Editing a minibinder against MraZ

The target is the bacterial transcriptional regulator MraZ: MMSELSGRNTVSLDPKGRLAIPARFRMAFPADQQNDIILTRGFDPCITGYYSDSWQEFQKIFYGNELSREEMDLIEREFVGRKLESTFDKQGRVTLPPHLIKYAHLEGLSEVTVIGIRNRIEIWNPNVYDEIRAEKEQVIQGLRQKLRTS

The starting design is a minibinder of 65 residues: GSRSSSERRAEALRKKREVIAILEAMPPEERPAAYSRLVGENPELNLLTREEKAQIFIRFPELMF

Backbone model:
Amino acid sequence: MMSELSGRNTVSLDPKGRLAIPARFRMAFPADQQNDIILTRGFDPCITGYYSDSWQEFQKIFYGNELSREEMDLIEREFVGRKLESTFDKQGRVTLPPHLIKYAHLEGLSEVTVIGIRNRIEIWNPNVYDEIRAEKEQVIQGLRQKLRTS
Amino acid sequence: GSRSSSERRAEALRKKREVIAILEAMPPEERPAAYSRLVGENPELNLLTREEKAQIFIRFPELMF
């Protein structure tokens, strides 16, 4: 098991849409990939951040679904042409694109939740994050109770 | 009474298929905004696994950006 991203931080978001990614998360990136981050929409209403190798790994979910060569070419063109790569500044800050801020419901916030999960970072509205966690926990507890009665 | 965990999951999966159908019916440039609205309007989609949500993004890769 490689050293992995883990943990949760409350991080300031400034009015220009910049936030400092905690150093412990950035230091968990491979040594030659610590200067840049690839930002995308998350599958949930959050922003996801990848280092180069984890972005390539993520792209494999599209290849591993037995797509035709033509479909793979289309996906690769979409990803190459649309990838948003950002460079950390000297304080470890990245500027979040306005459309990702809108997608993740970060408009007007001065603080966000940053999560390290294995090989990616997630940036969340804290209230949205807590709501989704509460719903998932409810489902998990229902499954545990069902398994206990079997 | 209240729905079981499996009934709520089944509803989430049906809603996923509805979202896919809605997105298919519109031009790609409109899909990211529509997806954002649909997710906000359908909180049961939060019950989907990461892999199940990925099926939407595999079908509509433009949503990633």
């Amino acid at each position: 098991m490689m050293s992995e991203l883990s943990g949760r931080n409350t991080v300031s978001l400034d009015p220009k849409g910049r936030l400092a990614i905690p150093a412990r998360f950035r230091m968990a990136f491979p040594a030659d990939q610590q200067n840049d981050i690839i930002l995308t929409r998350g599958f949930d209403p959050c922003i996801t951040g990848y280092y180069s190798d984890s972005w390539q790994e993520f792209q494999k979910i599209f290849y591993g679904n037995e797509l035709s060569r033509e479909e793979m070419d289309l996906i690769e063109r979409e990803f190459v042409g649309r990838k948003l790569e950002s460079t950390f500044d000297k304080q470890g800050r990245v500027t979040l694109p306005p459309h990702l801020i809108k997608y993740a419901h970060l408009e007007g916030l001065s603080e966000v939740t940053v999560i390290g999960i294995r090989n990616r970072i997630e940036i969340w509205n804290p209230n949205v994050y807590d709501e989704i966690r509460a719903e998932k926990e409810q489902v998990i507890q229902g499954l545990r109770q069902k398994l206990r009665t079997s | 009474g209240s729905r079981s965990s499996s009934e709520r999951r089944a509803e989430a999966l049906r809603k996923k298929r509805e979202v896919i159908a809605i997105l298919e019916a519109m031009p790609p440039e409109e899909r990211p905004a529509a997806y954002s609205r649909l997710v906000g309007e359908n909180p049961e989609l939060n019950l989907l696994t990461r892999e199940e949500k990925a099926q939407i993004f595999i079908r509509f890769p433009e949503l990633m950006f």

The site on MraZ includes a strand and loop running from T40 to P45, with helices nearby that carry F58, F62, F79, H99, Y103 and the stretch from V128 to V139. The starting binder meets it with its third and fourth helices and its C-terminal tail. Every structure and binding effect described here is a prediction, and none has been measured. Each candidate is made from the current lead, the best design so far, and compared with it.

Problem. How does E62K, in the binder's tail, compare with the starting design?

Solution. It ranks lower. E62 only grazes the target's E78 and R82, and the lysine variant cannot be placed reliably. Reversing the charge near R82 may be unfavorable, but such faint contacts explain little. The starting design remains the lead.

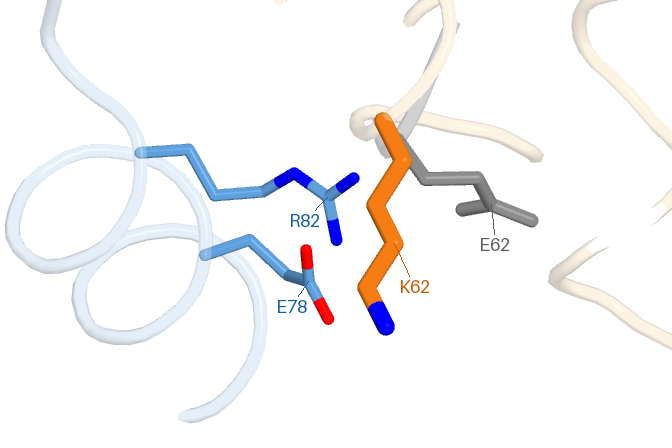
E62K laid onto the earlier pose near target E78 and R82, with the old side chain gray, the new one orange and target residues blue. In every panel, a dashed line is a polar contact in that particular model; only those that persist from model to model count as bonds in the text.

Problem. What does R50F do in the binder's fourth helix?

Solution. Predicted affinity rises. R50 rests against the target's F43 and R120, putting two positive charges close together. Phenylalanine keeps both contacts and adds the target's I61, so the gain plausibly reflects relieved repulsion and more nonpolar packing. The binder's second helix also engages: P32 meets target R41, Y35 meets target F43, and S36 hydrogen-bonds to the backbone of target Y103. Binder M64 loses touch with target F79. This candidate becomes the current lead.

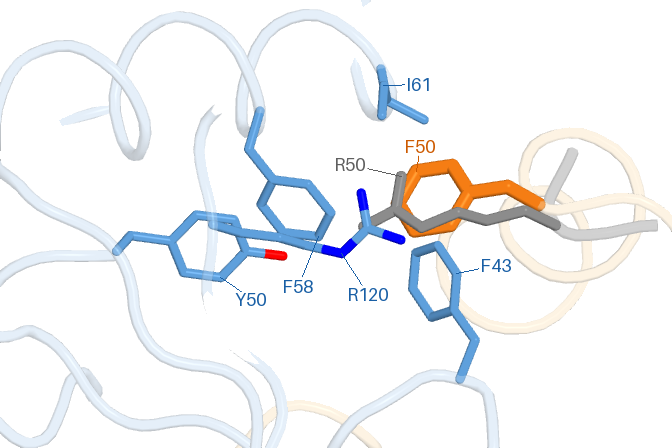
R50F with target F43, Y50, F58, I61 and R120.

Problem. What happens when F50W is combined with F65S at the binder's C-terminus?

Solution. The candidate ranks far lower and has no dependable pose. In the lead, F50 contacts the target's F43, I61 and R120, while F65 nestles among its T40, W55, F79, R82 and K83, with a backbone hydrogen bond to H99. Serine would leave much of that space empty, and tryptophan might crowd position 50, but the two effects cannot be separated. Both edits are dropped.

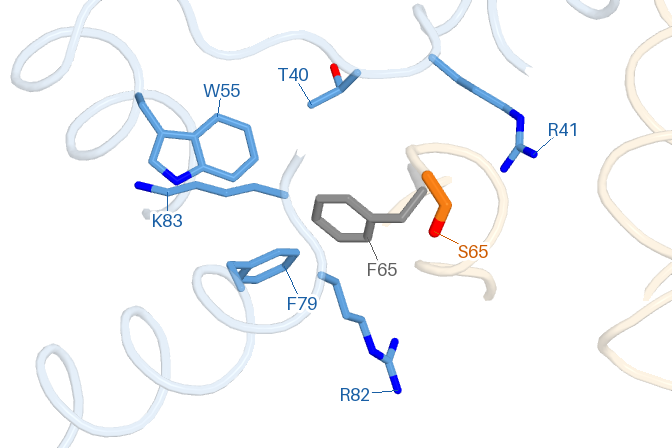
F65S laid onto the earlier pose among target T40, R41, W55, F79, R82 and K83.

Problem. How does the binder fare with F65Q alone?

Solution. The modelled interaction gets much weaker, and the binder's position becomes uncertain. Glutamine could still offer a backbone hydrogen bond to target H99, but its polar amide is a poor substitute for a ring beside target W55 and F79. Together with the serine candidate, this suggests that position 65 needs nonpolar bulk. F65 stays.

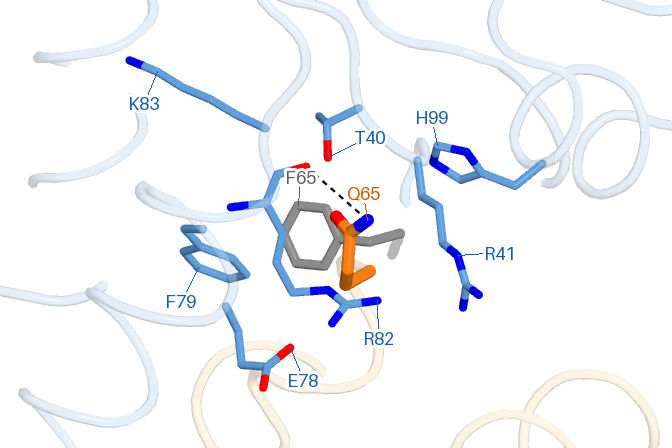
F65Q with target T40, R41, E78, F79, R82, K83 and H99.

Problem. What is the effect of P32W in the binder's second helix?

Solution. It is predicted to destabilize the complex. The compact proline sits against target R41, and no clear arrangement emerges with tryptophan. The large ring may not fit there, or the helix may rely on proline's restricted backbone. P32 is kept.

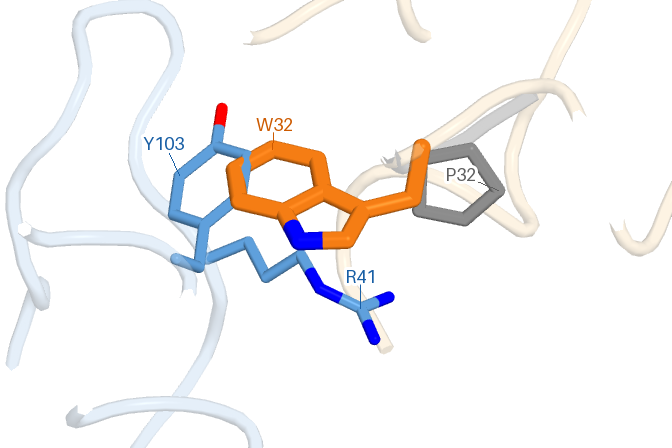
P32W laid onto the earlier pose beside target R41 and Y103.

Problem. Where does F57V, in the binder's fourth helix, rank?

Solution. It ranks far lower. F57 lies across the target's G42, F43 and F62, whereas the valine variant finds no convincing placement. Valine is hydrophobic too, but it is probably too short to span these residues and is less suited to a helix. The lead keeps F57.

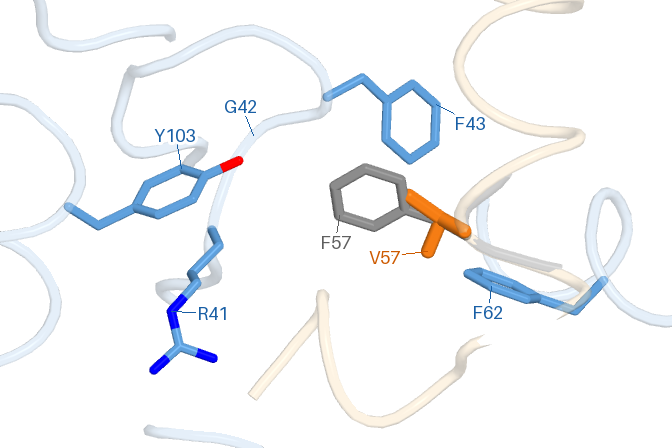
F57V laid onto the earlier pose near target R41, G42, F43, F62 and Y103.

Problem. How does Y35K, in the binder's second helix, affect the prediction?

Solution. Predicted affinity falls sharply. Y35 both packs against the target's F43 and Y103 and hydrogen-bonds to the F43 backbone. With lysine, the pose is unresolved. A flexible, charged chain presumably cannot replace a flat ring between these aromatic residues, and the edit is discarded.

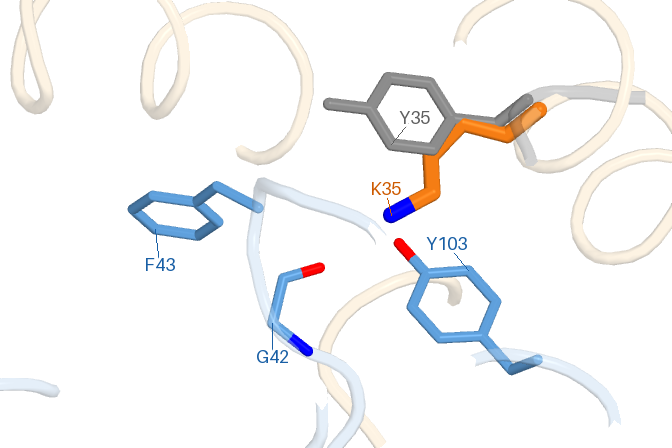
Y35K laid onto the earlier pose near target G42, F43 and Y103.

Problem. And what about Y35L at the same binder position?

Solution. This is predicted to destabilize the complex greatly, again without a trustworthy pose. Leucine carries no charge, so charge alone is unlikely to account for the losses here. Both replacements lack tyrosine's ring and the hydroxyl that can reach the backbone of target F43, and either feature could matter. Y35 stays.

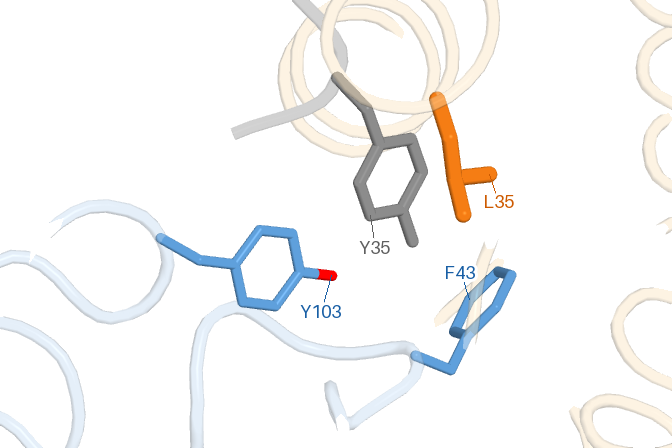
Y35L with target F43 and Y103.

Problem. What follows from pairing S36A, in the binder's second helix, with L48R, in a binder loop?

Solution. The modelled interaction gets far weaker, with no settled placement. S36 touches target Y103 and hydrogen-bonds to its backbone and to target H105. Alanine has no hydroxyl for such bonds. L48 makes no lasting target contact, though arginine there could disturb the binder's own fold. Either edit could be responsible, and neither is kept.

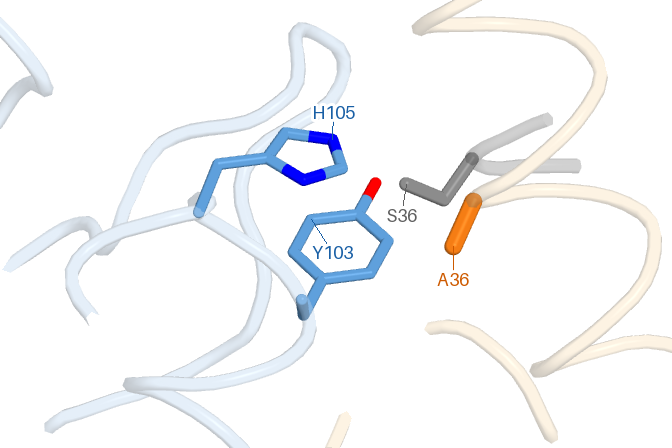
S36A laid onto the earlier pose beside target Y103 and H105.

Problem. How does L63I, in the binder's tail, compare with the current lead?

Solution. It ranks lower. Both residues make a backbone hydrogen bond with target R41, so the differences lie elsewhere. Binder S5 gains contact with target V139 and binder S36 bonds to target R41, but three contacts disappear: P32 with target R41, Y35 with target F43, and S36 with the target Y103 backbone. Isoleucine branches closer to the backbone and may shift how the second helix sits. L63 is retained.

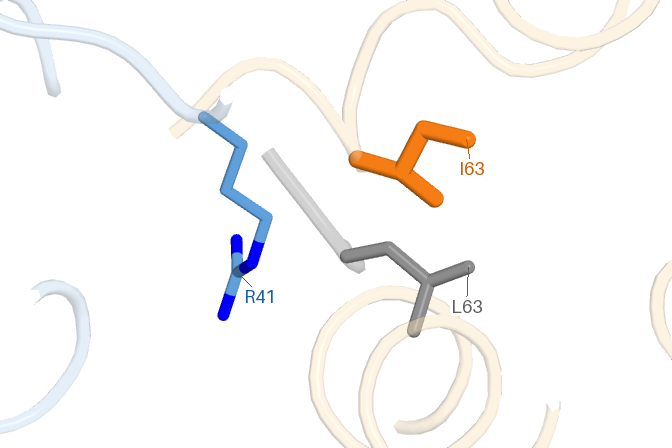
L63I with target R41.

Problem. What do S5L, in the binder's first helix, and K53N, in its fourth, do together?

Solution. Predicted affinity falls steeply, and the variant cannot be positioned with confidence. S5 has no persistent target contact. K53 lies against target F43 and forms a salt bridge with target D44, although it is also near the positive K136. Short, neutral asparagine cannot make that bridge, which is a likely explanation, but S5L may contribute. The lead is unchanged.

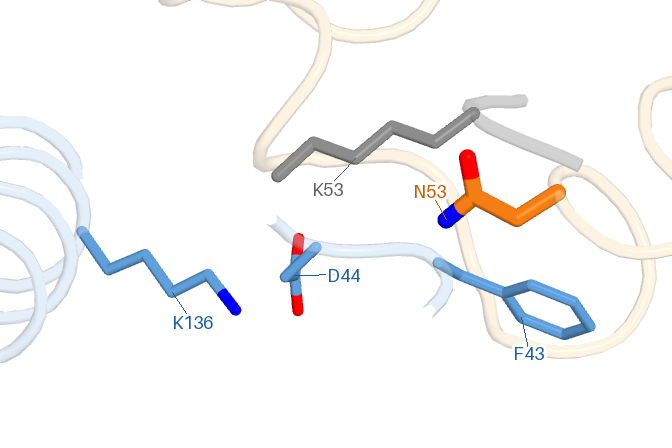
K53N with target F43, D44 and K136.

Problem. How does the binder fare with N46Y in its third helix and F50E in its fourth?

Solution. The candidate ranks far higher. N46 touches only target I132, while tyrosine also reaches target D44 and E131. E50 merely brushes target F43, giving up the phenylalanine's contacts with I61 and R120. Binder I58 trades target I61 for target E66. Tyrosine's broader surface may help, as may a negative charge in the region of R120, though no salt bridge appears. Neither edit can take the credit alone, but a ring at position 50 is evidently not essential. Both carry forward in the new lead.

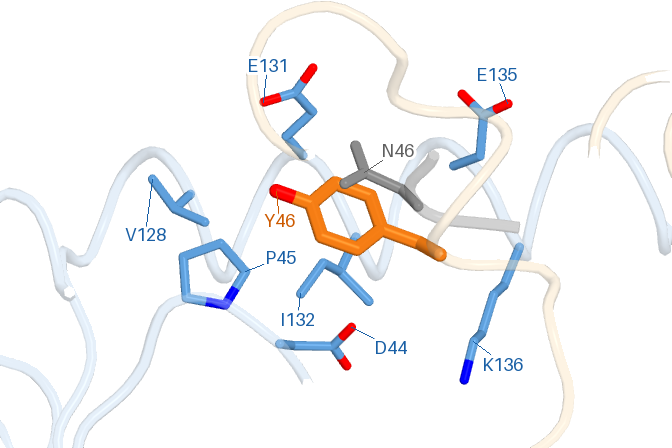
N46Y with target D44, P45, V128, E131, I132, E135 and K136.

Problem. What does S4A do near the binder's N-terminus?

Solution. The ranking is essentially unchanged. S4 just skims target K146, alanine makes no regular contact, and binder I58 loses its contact with target E66. This loop position seems to contribute little, and the current lead stands.

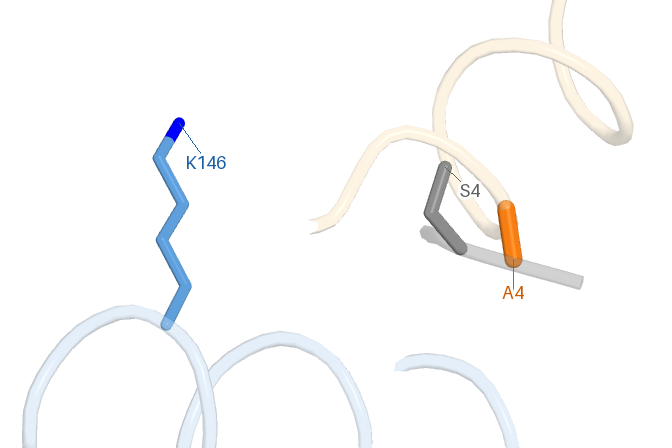
S4A with target K146.

Problem. What is the effect of M64N in the binder's tail?

Solution. The modelled interaction gets much weaker. M64 fits against the target's T40, F43, W55 and F58 while its backbone pairs with that of R41. The asparagine variant yields no reliable pose. A short polar side chain probably suits this largely aromatic hollow poorly, even though the backbone bond remains chemically possible. M64 stays.

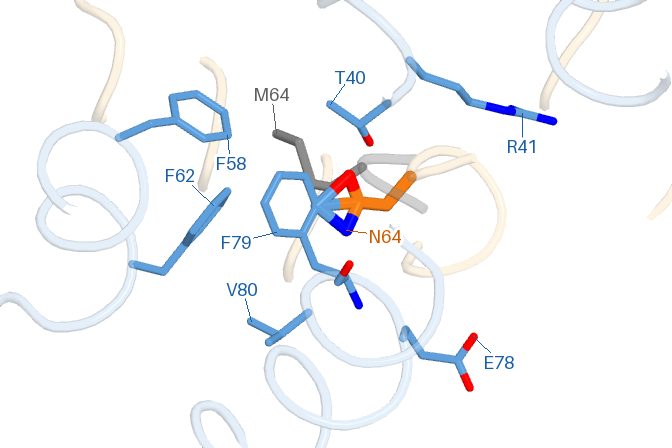
M64N with target T40, R41, F58, F62, E78, F79 and V80.

Problem. Where does E44P, in the binder's third helix, rank?

Solution. It ranks higher. Glutamate and proline each make only glancing contact with target E135, so the contacts do not explain the gain. Proline may help by removing a negative charge near E135 or by stiffening the local backbone. The edit joins the current lead.

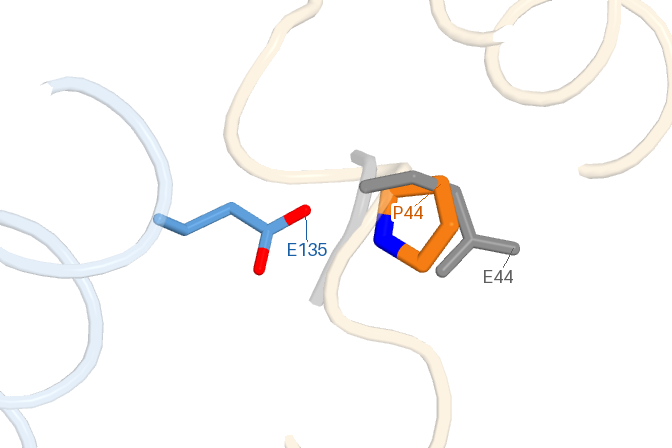
E44P with target E135.

Problem. How does S36D, in the binder's second helix, affect the prediction?

Solution. Predicted affinity falls a long way. Aspartate still touches target Y103 but loses serine's hydrogen bonds to the Y103 backbone and to H105. Binder P32, Y35 and L47 also lose packing against target R41, F43 and V139, respectively, while binder R8 gains a hydrogen bond to target Q138. Like the earlier alanine, a charged aspartate side chain cannot donate a hydrogen bond, which suggests that the hydroxyl matters. S36 is kept.

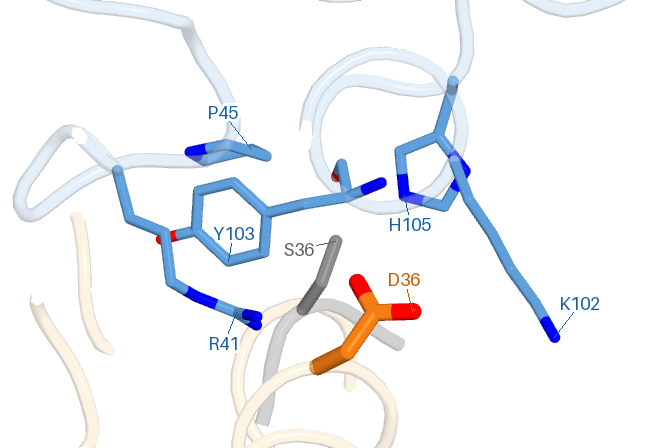
S36D with target R41, P45, K102, Y103 and H105.

Problem. What happens with Y35F in the binder's second helix and L47Y in its third?

Solution. The pair is predicted to destabilize the complex severely, leaving the pose in doubt. Phenylalanine keeps the ring that meets target F43 and Y103 but lacks the hydroxyl for bonding to the F43 backbone. L47 sits against target E135, K136 and V139, where tyrosine may be too large. The result fits a role for the Y35 hydroxyl without isolating it. Both edits are dropped.

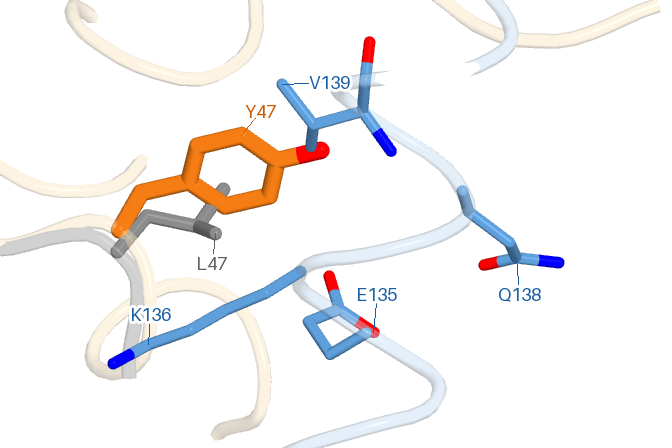
L47Y laid onto the earlier pose near target E135, K136, Q138 and V139.

The best design overall carries E44P, N46Y and R50E, the last reached by way of phenylalanine. It ranks far higher than the start and has a confidently predicted interface.

Its sequence is: GSRSSSERRAEALRKKREVIAILEAMPPEERPAAYSRLVGENPPLYLLTEEEKAQIFIRFPELMF

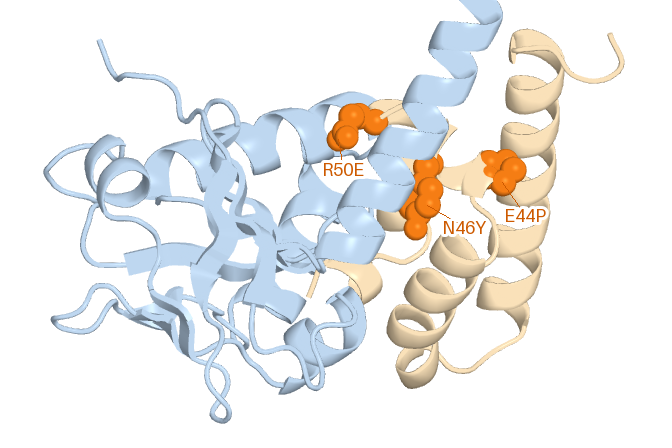
The whole final complex, with the target pale blue, the binder pale orange and side chains that differ from the start as orange spheres.

The predictions favor a binder that surrounds the target's R41 to D44 segment. Binder Y35, K53, A54 and F57 gather around target F43, with a tyrosine preferred at 35 and a large ring at 57. A positive side chain at 53 pairs with target D44, although its removal is tested only alongside another edit. In the second helix, compact P32 suits target R41, and the small hydroxyl of S36 suits target Y103 and H105.

The binder's tail hydrogen-bonds to target R41 through its backbone, with glutamate favored over lysine at 62 and leucine over isoleucine at 63. Large nonpolar side chains are preferred at 64 and 65, which in the final model meet target F58 and F62, and F79 and L84, respectively. Along the target helix bearing I132, E135 and V139, the best model uses binder Y46, L47 and a salt bridge from R8. Proline is favored at binder position 44, and Y46 is supported only as a pair with E50.

The predictions argue against polar residues at binder positions 64 and 65, a small side chain at 57, tryptophan at 32, replacing the hydroxyl-bearing residues at 35 and 36, and a positive charge at 50 near the target's R120.